Interviewer: The target is a bacterial 3-hexulose-6-phosphate isomerase, with this sequence: MKNSILKEIIESIEKIPEETYNDFINEIKSHSRIFVWGLGRSGMVGKAFAMRLRHLGKESFFIGEVCPPIDTNDLLIIVSKTGKPGMLLPPIKAAKKAKACTLCITAEKNHLTQLCKKSFILNIPSSIQFGGCLFEQTVFIFFDEVVERYRKKEGISFMDMEKNHANWE

The starting minibinder is: SSSEETAEFLRGEFGELLSEVSTDEHADEIIAAWDNPTPEQLELTDKFLNLMFDIQDNGKGTIEELREVNDALIAAIRAARQ

This is the structural model for those sequences.
Amino acid sequence: MKNSILKEIIESIEKIPEETYNDFINEIKSHSRIFVWGLGRSGMVGKAFAMRLRHLGKESFFIGEVCPPIDTNDLLIIVSKTGKPGMLLPPIKAAKKAKACTLCITAEKNHLTQLCKKSFILNIPSSIQFGGCLFEQTVFIFFDEVVERYRKKEGISFMDMEKNHANWE
Amino acid sequence: SSSEETAEFLRGEFGELLSEVSTDEHADEIIAAWDNPTPEQLELTDKFLNLMFDIQDNGKGTIEELREVNDALIAAIRAARQ
Repeated sequence: MKNSILKEIIESIEKIPEETYNDFINEIKSHSRIFVWGLGRSGMVGKAFAMRLRHLGKESFFIGEVCPPIDTNDLLIIVSKTGKPGMLLPPIKAAKKAKACTLCITAEKNHLTQLCKKSFILNIPSSIQFGGCLFEQTVFIFFDEVVERYRKKEGISFMDMEKNHANWE
Repeated sequence: SSSEETAEFLRGEFGELLSEVSTDEHADEIIAAWDNPTPEQLELTDKFLNLMFDIQDNGKGTIEELREVNDALIAAIRAARQ
């Protein structure tokens, strides 16, 4: 039934404290260049967010695509449900060496929350869905809400966002 | 796996440093524990990784400090097996 999945999504989103939005938005506001990383479905969600950050006027990149070197004024955002190190480590090392800001969005305390300067743990409730996809659904909607809140706070119109949209899409 | 990808990165990036503070057996134990660490193991792993980053990339920390963390981590892993 669609209501059971939708119900899980609503419950997970409604558990996100207002201060989480405010704190995350402050990190976005503090950096003009933002790098996003994640693997699998978490990476797909992160890449979609990187696109929206560009629409907001940020210089945003998804790691694994053509991007400049990260430097001290930049933000690295890592999206990972479980935060197992593996292929998450090379961008973290690069960011730490550059003294860039590192933050992660995850479902639990893990290696990633210990390695990043700041962590946003979205306490995802029990799910009937396969493969933990409630996390990615929650993060996708969280990111869209962040974009809308940031847009309003900064006085960015839909026309302003359209000017930053790729014109071949 | 995550453990195999972690091992590849660490040996490729920090191989010389790892050889100074750990045996192949110790390194294998550490890597094997990374998927499901206890809270103590998680804390020590973070300390180990950050110290390796600092020594190699930032000129901070010492080999002796890293060896001490390696030994503590091995002890924590072995203690948790029971």

Designer: Every structure and binding outcome here comes from computation rather than measurement.

Interviewer: Do alanine in place of the binder's Leu42 and glutamine in place of Asn58 compromise predicted binding?

Designer: Yes, they compromise it, and no reliable pose emerges. Leu42, on helix 3, rests against the target's Asn110 and His111, while Asn58 hydrogen-bonds to its Lys99. Alanine offers less packing surface and glutamine has a longer reach, so either could be responsible. The starting design remains the parent.

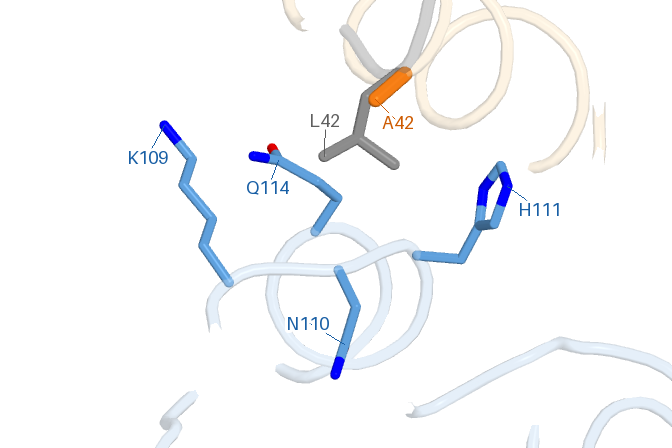
Alanine in place of Leu42, overlaid on the parent's pose near the target's Asn110 and His111, with the old side chain gray, the new orange and target residues blue. In every panel, a dashed line is a polar contact in that particular model; the text follows the consensus of the predictions, so the two can differ.

Interviewer: Is leucine in place of Glu13, on helix 1, a favourable change?

Designer: No, it is predicted to be unfavourable. Glu13 lies against the target's Lys93 and forms a salt bridge with it. Leucine cannot pair with that positive charge, which may be why the candidate has no dependable pose.

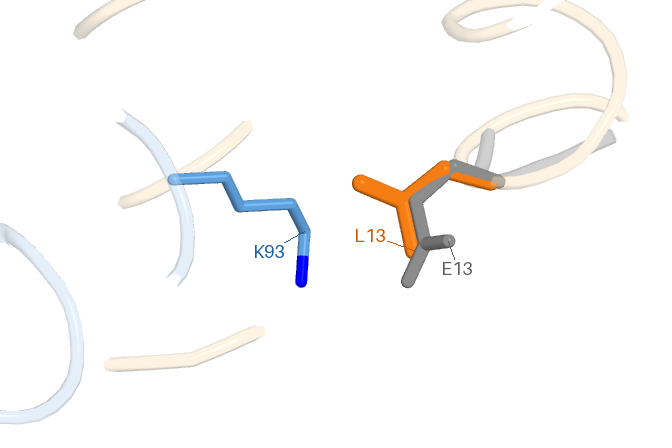
Leucine in place of Glu13, overlaid on the parent's pose beside the target's Lys93.

Interviewer: Is binding better with serine in place of Glu13 and phenylalanine in place of Leu42, or not?

Designer: It's predicted to be worse, and the pose is uncertain. Serine gives up the salt bridge to the target's Lys93, and phenylalanine brings a rigid ring toward its Asn110 and His111. Losing the charge may be enough, so this says little about the ring.

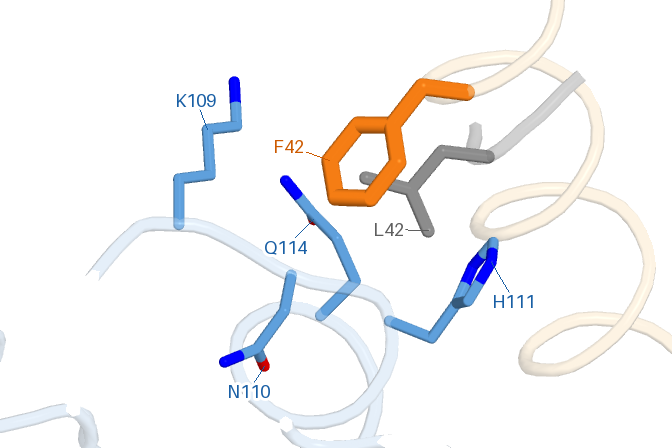
Phenylalanine in place of Leu42, with the target's Lys109, Asn110, His111 and Gln114.

Interviewer: Does asparagine in place of Gln56 improve recognition of the target?

Designer: No, modelled recognition worsens, with no convincing pose. Gln56, on helix 3, only grazes the target's Lys93. Asparagine holds the same amide on a shorter arm, so reach could matter, but so faint a contact hardly explains the loss.

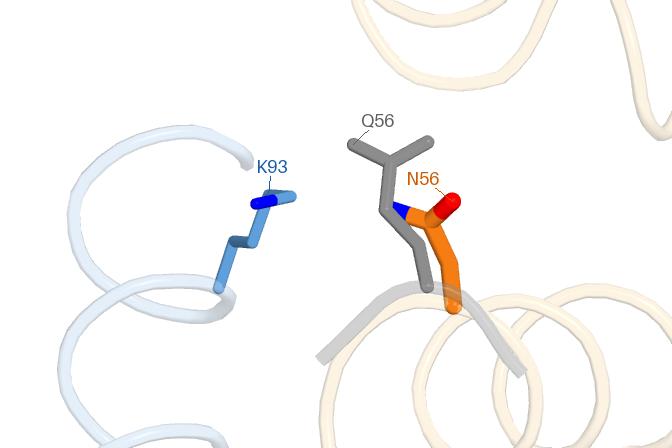
Asparagine in place of Gln56, with the target's Lys93.

Interviewer: Does phenylalanine in place of Thr6 compromise binding relative to the parent?

Designer: No, it's a large predicted improvement, and this candidate becomes the parent. Thr6, on helix 1, hydrogen-bonds to the backbone of the target's Gly86; the ring packs against its Leu89 instead. The binder's Glu5 now bonds to the backbone of Gly86 and Met87, and its Trp34 leaves the target's Pro85 and gains a bond to the Lys84 backbone. I infer that the ring buries hydrophobic surface while neighbours take over the polar work.

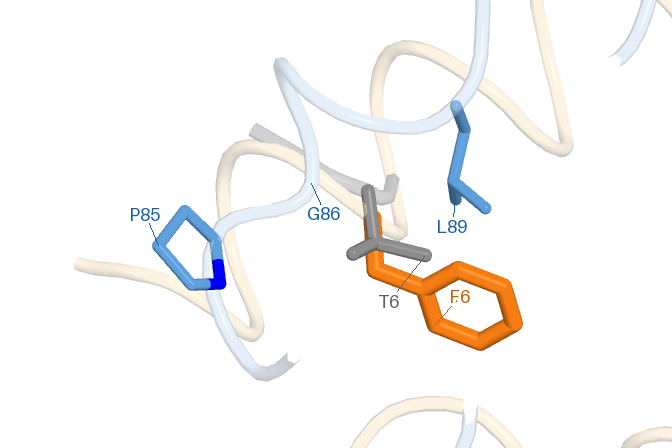
Phenylalanine in place of Thr6, with the target's Pro85, Gly86 and Leu89.

Interviewer: Are methionine in place of Phe14 and methionine in place of Ile30 favourable together?

Designer: Yes, they are predicted to be favourable, and both are carried forward. Met14 leans on the target's Lys93, as Phe14 does, and position 30, on helix 2, makes no lasting target contact with either side chain. The binder's Gln56 gains a hydrogen bond to Lys93, while its Asn36 loses one to the target's Lys84. Flexible methionines may let the helices settle differently, but neither can be credited alone.

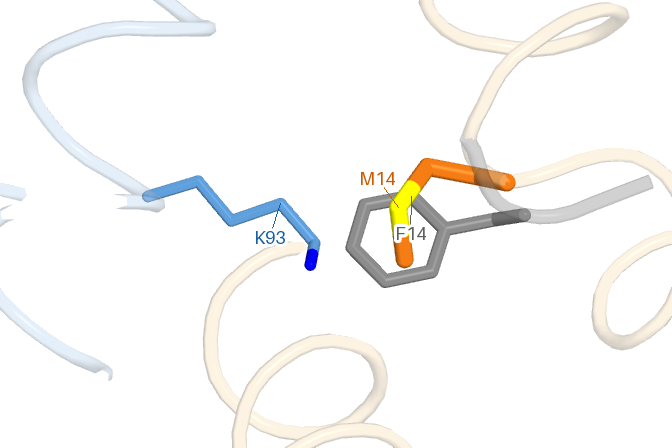
Methionine in place of Phe14, with the target's Lys93.

Interviewer: Is binding better with tyrosine in place of Glu13, or not?

Designer: It's predicted to be far worse, with no trustworthy pose. Tyrosine can hydrogen-bond, but it is bulky and cannot replace the salt bridge to the target's Lys93. Leucine, serine and tyrosine all lack the negative charge, which suggests that charge is what this position supplies.

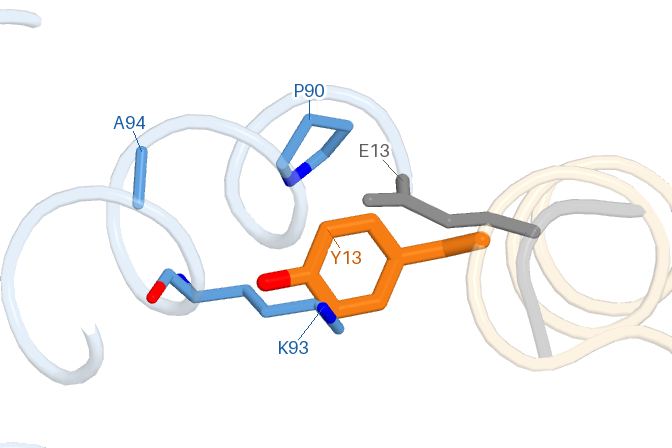
Tyrosine in place of Glu13, overlaid on the parent's pose near the target's Pro90, Lys93 and Ala94.

Interviewer: Do valine in place of Phe6 and methionine in place of Phe53 improve recognition?

Designer: No, computed recognition worsens sharply, and the binder finds no clear placement. Phe6 covers the target's Leu89, and Phe53, on helix 3, lies against its Lys93 and Lys96. A flat ring suits both leucine and the hydrocarbon stems of lysines. Removing both rings probably costs packing, though I can't divide the loss between them.

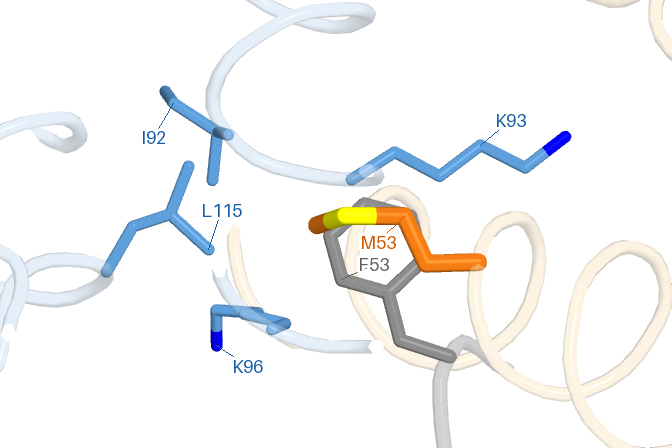
Methionine in place of Phe53, with the target's Ile92, Lys93, Lys96 and Leu115.

Interviewer: Does glycine in place of Asp46 compromise binding?

Designer: No, it's a predicted improvement, and we have a new parent. Asp46, on helix 3, hydrogen-bonds to the target's His111 and presses against His111, Gln114 and Leu115. Glycine merely brushes the latter two, so the lost contacts don't explain the gain. Perhaps the aspartate crowds this spot, or burying its charge costs more than its bond returns.

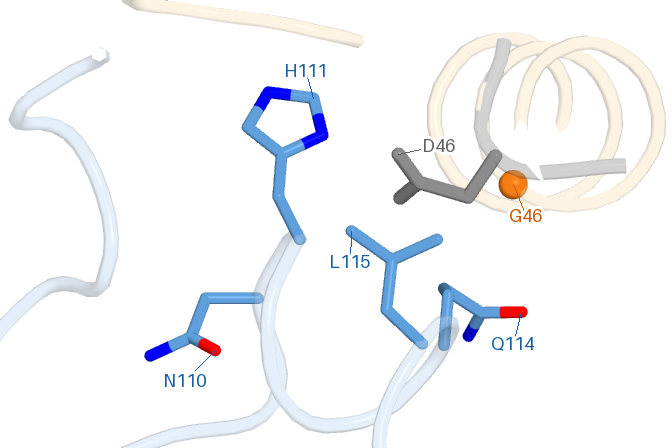
Glycine in place of Asp46, with the target's His111, Gln114 and Leu115.

Interviewer: Is leucine in place of Glu5 a favourable change?

Designer: No, it's unfavourable in the prediction. Leucine still sits against the target's Gly86 and Met87, but its side chain cannot make the glutamate's hydrogen bonds to their backbone. That exposed backbone seems to prefer a polar partner.

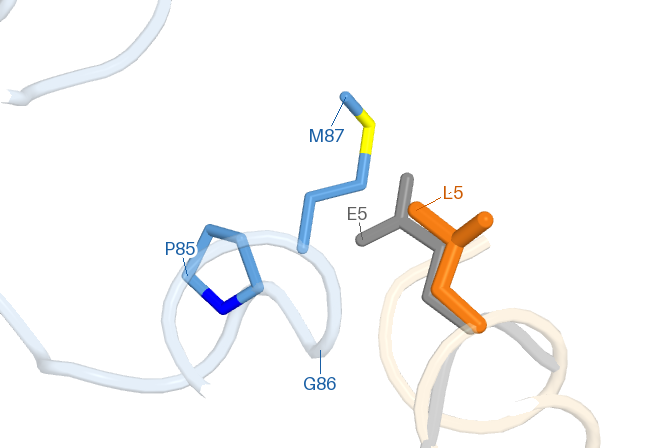
Leucine in place of Glu5, with the target's Pro85, Gly86 and Met87.

Interviewer: Is binding better with lysine in place of Gln56, or not?

Designer: The model has it much worse. In this parent, Gln56 hydrogen-bonds to the target's Lys93, whereas lysine keeps no stable target contact. Like charges probably repel, and lysine cannot accept that bond. Together with the asparagine result, this suggests a need for an acceptor with enough reach.

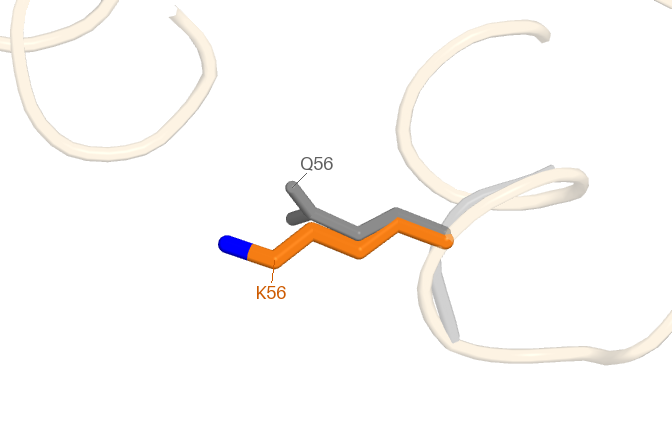
Lysine in place of Gln56, with the parent overlaid on the new pose and no target residue near enough to draw.

Interviewer: Do isoleucine in place of Glu43 and asparagine in place of Asp57 improve recognition?

Designer: No, predicted recognition falls steeply, leaving the pose unresolved. Both sit on helix 3. Glu43 only skims the target's Gln114, but Asp57 forms a salt bridge with its Lys93 and packs against Lys97. Neutralising Asp57 among those lysines is the likelier cause, though it isn't tested alone.

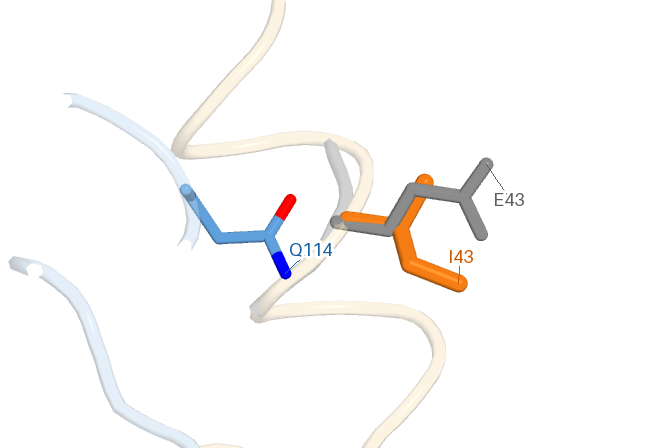
Isoleucine in place of Glu43, overlaid on the parent's pose beside the target's Gln114.

Interviewer: Does serine in place of Glu5 compromise binding?

Designer: No, predicted binding about matches the parent's, and the parent stays as it is. Serine loses touch with the target's Met87 but keeps the packing and backbone hydrogen bond at Gly86. Since leucine does worse, that bond appears to matter more than charge or length.

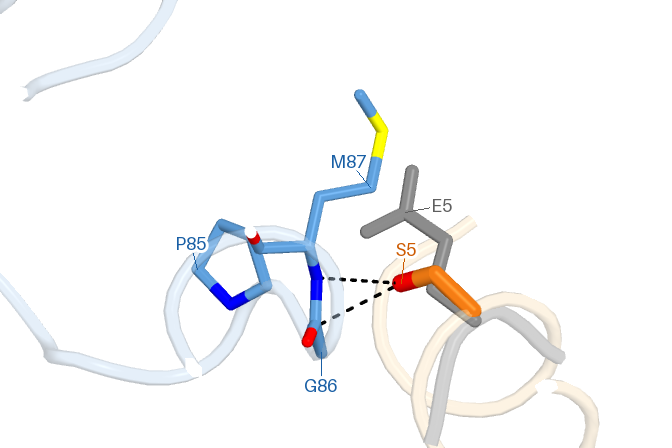
Serine in place of Glu5, with the target's Pro85, Gly86 and Met87.

Interviewer: Are aspartate in place of Glu43 and glutamine in place of Leu49 favourable?

Designer: No, they are predicted to be strongly unfavourable, and no credible pose appears. Aspartate shortens a side chain that scarcely meets the target's Gln114. Glutamine puts a polar amide where Leu49, on helix 3, packs against the target's Leu115. I suspect that mismatch, but the pairing leaves it unproven.

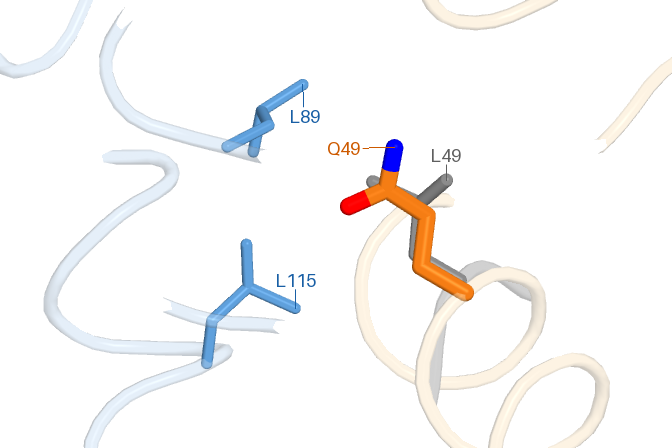
Glutamine in place of Leu49, overlaid on the parent's pose near the target's Leu89 and Leu115.

Interviewer: Is binding better with methionine in place of Leu49 and tryptophan in place of Asp57, or not?

Designer: It's expected to be far worse. Methionine still reaches the target's Leu115, and tryptophan spreads across its Lys93, Lys96 and Lys97, but the salt bridge is gone. On helix 1, the binder's Ser2, Phe6 and Phe9 lose contact with the target's Lys84, Leu89 and Pro90, respectively. The bulky ring may tilt the binder, although methionine could contribute too.

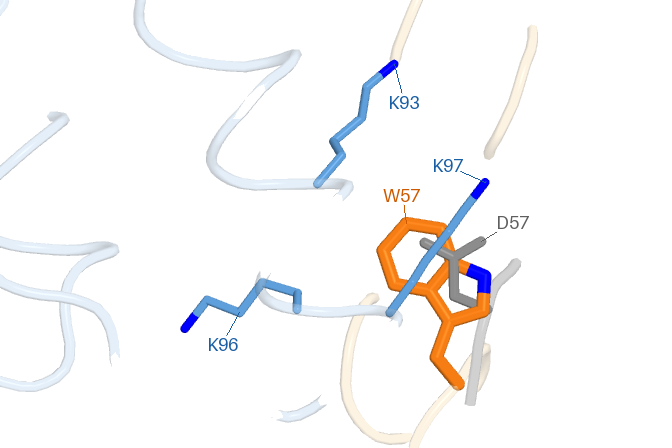
Tryptophan in place of Asp57, with the target's Lys93, Lys96 and Lys97.

Interviewer: Does tyrosine in place of Gly46 improve recognition?

Designer: No, modelled recognition worsens greatly. Tyrosine packs against the target's Gln114, which glycine hardly reaches, but the binder's Leu42 loses its packing there and Asn50 loses its bond to the Gln114 backbone. New contacts from the binder's Trp34 to the target's Lys84, and from Pro37 to His111, don't compensate. With glycine ahead of both aspartate and tyrosine, I infer that there is little room here.

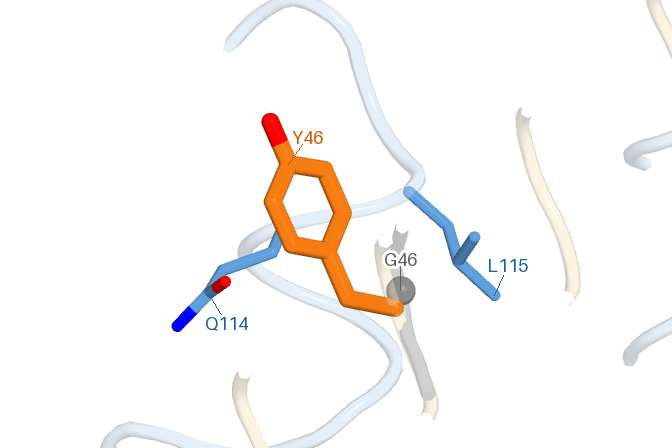
Tyrosine in place of Gly46, with the target's Gln114 and Leu115.

Interviewer: Does aspartate in place of Leu49 compromise binding?

Designer: Yes, severely in the prediction, and no firm pose remains. A short, charged side chain replaces leucine against the target's hydrophobic Leu115. This substitution comes alone, so it shows more directly that the position matters, probably for its nonpolar packing.

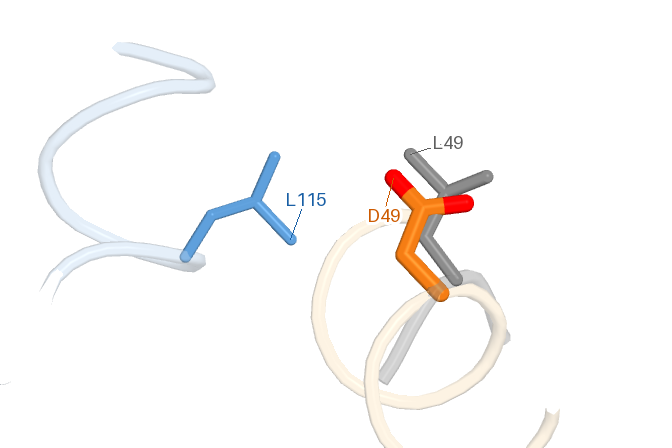
Aspartate in place of Leu49, overlaid on the parent's pose beside the target's Leu115.

Interviewer: Which design comes out best overall?

Designer: The one carrying Phe6, Met14, Met30 and Gly46, which has a confidently modelled interface and is predicted to bind far better than the start: SSSEEFAEFLRGEMGELLSEVSTDEHADEMIAAWDNPTPEQLELTGKFLNLMFDIQDNGKGTIEELREVNDALIAAIRAARQ

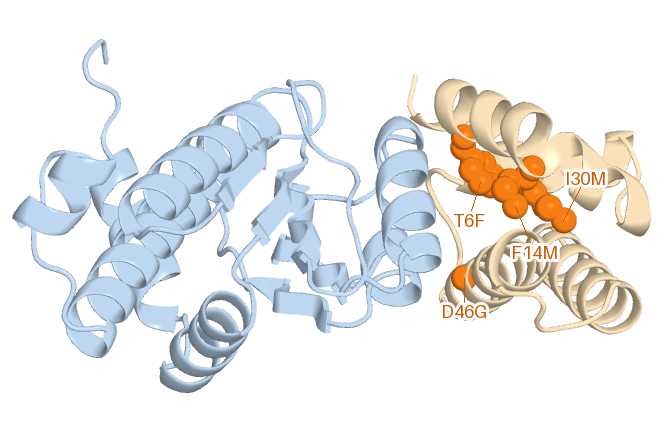
The whole final complex, with the target pale blue, the binder pale orange and side chains that differ from the start as orange spheres.

Interviewer: What does this target want from a binder?

Designer: The predictions favour surrounding the target's Lys93 with negative charge from the binder's Glu13 and Asp57, a hydrogen bond from Gln56, and packing from Phe9, Met14 and Phe53. The evidence for charge is firmer at position 13, since Asp57 only changes alongside other residues.

They also favour an aromatic ring at binder position 6 against the target's Leu89, and leucine at 49 against its Leu115. Position 5 suits a hydrogen-bonding side chain, glutamate or serine, facing the target's Gly86 backbone. Glycine does best at 46, while the binder's Trp34, Leu42 and Thr45 pack around the target's His111.

They disfavour uncharged replacements at 13, lysine or the shorter asparagine at 56, leucine at 5, bulk at 46 and negative charge at 49. Added packing is no gain in these models when it comes at the expense of a salt bridge or a neighbour's contacts.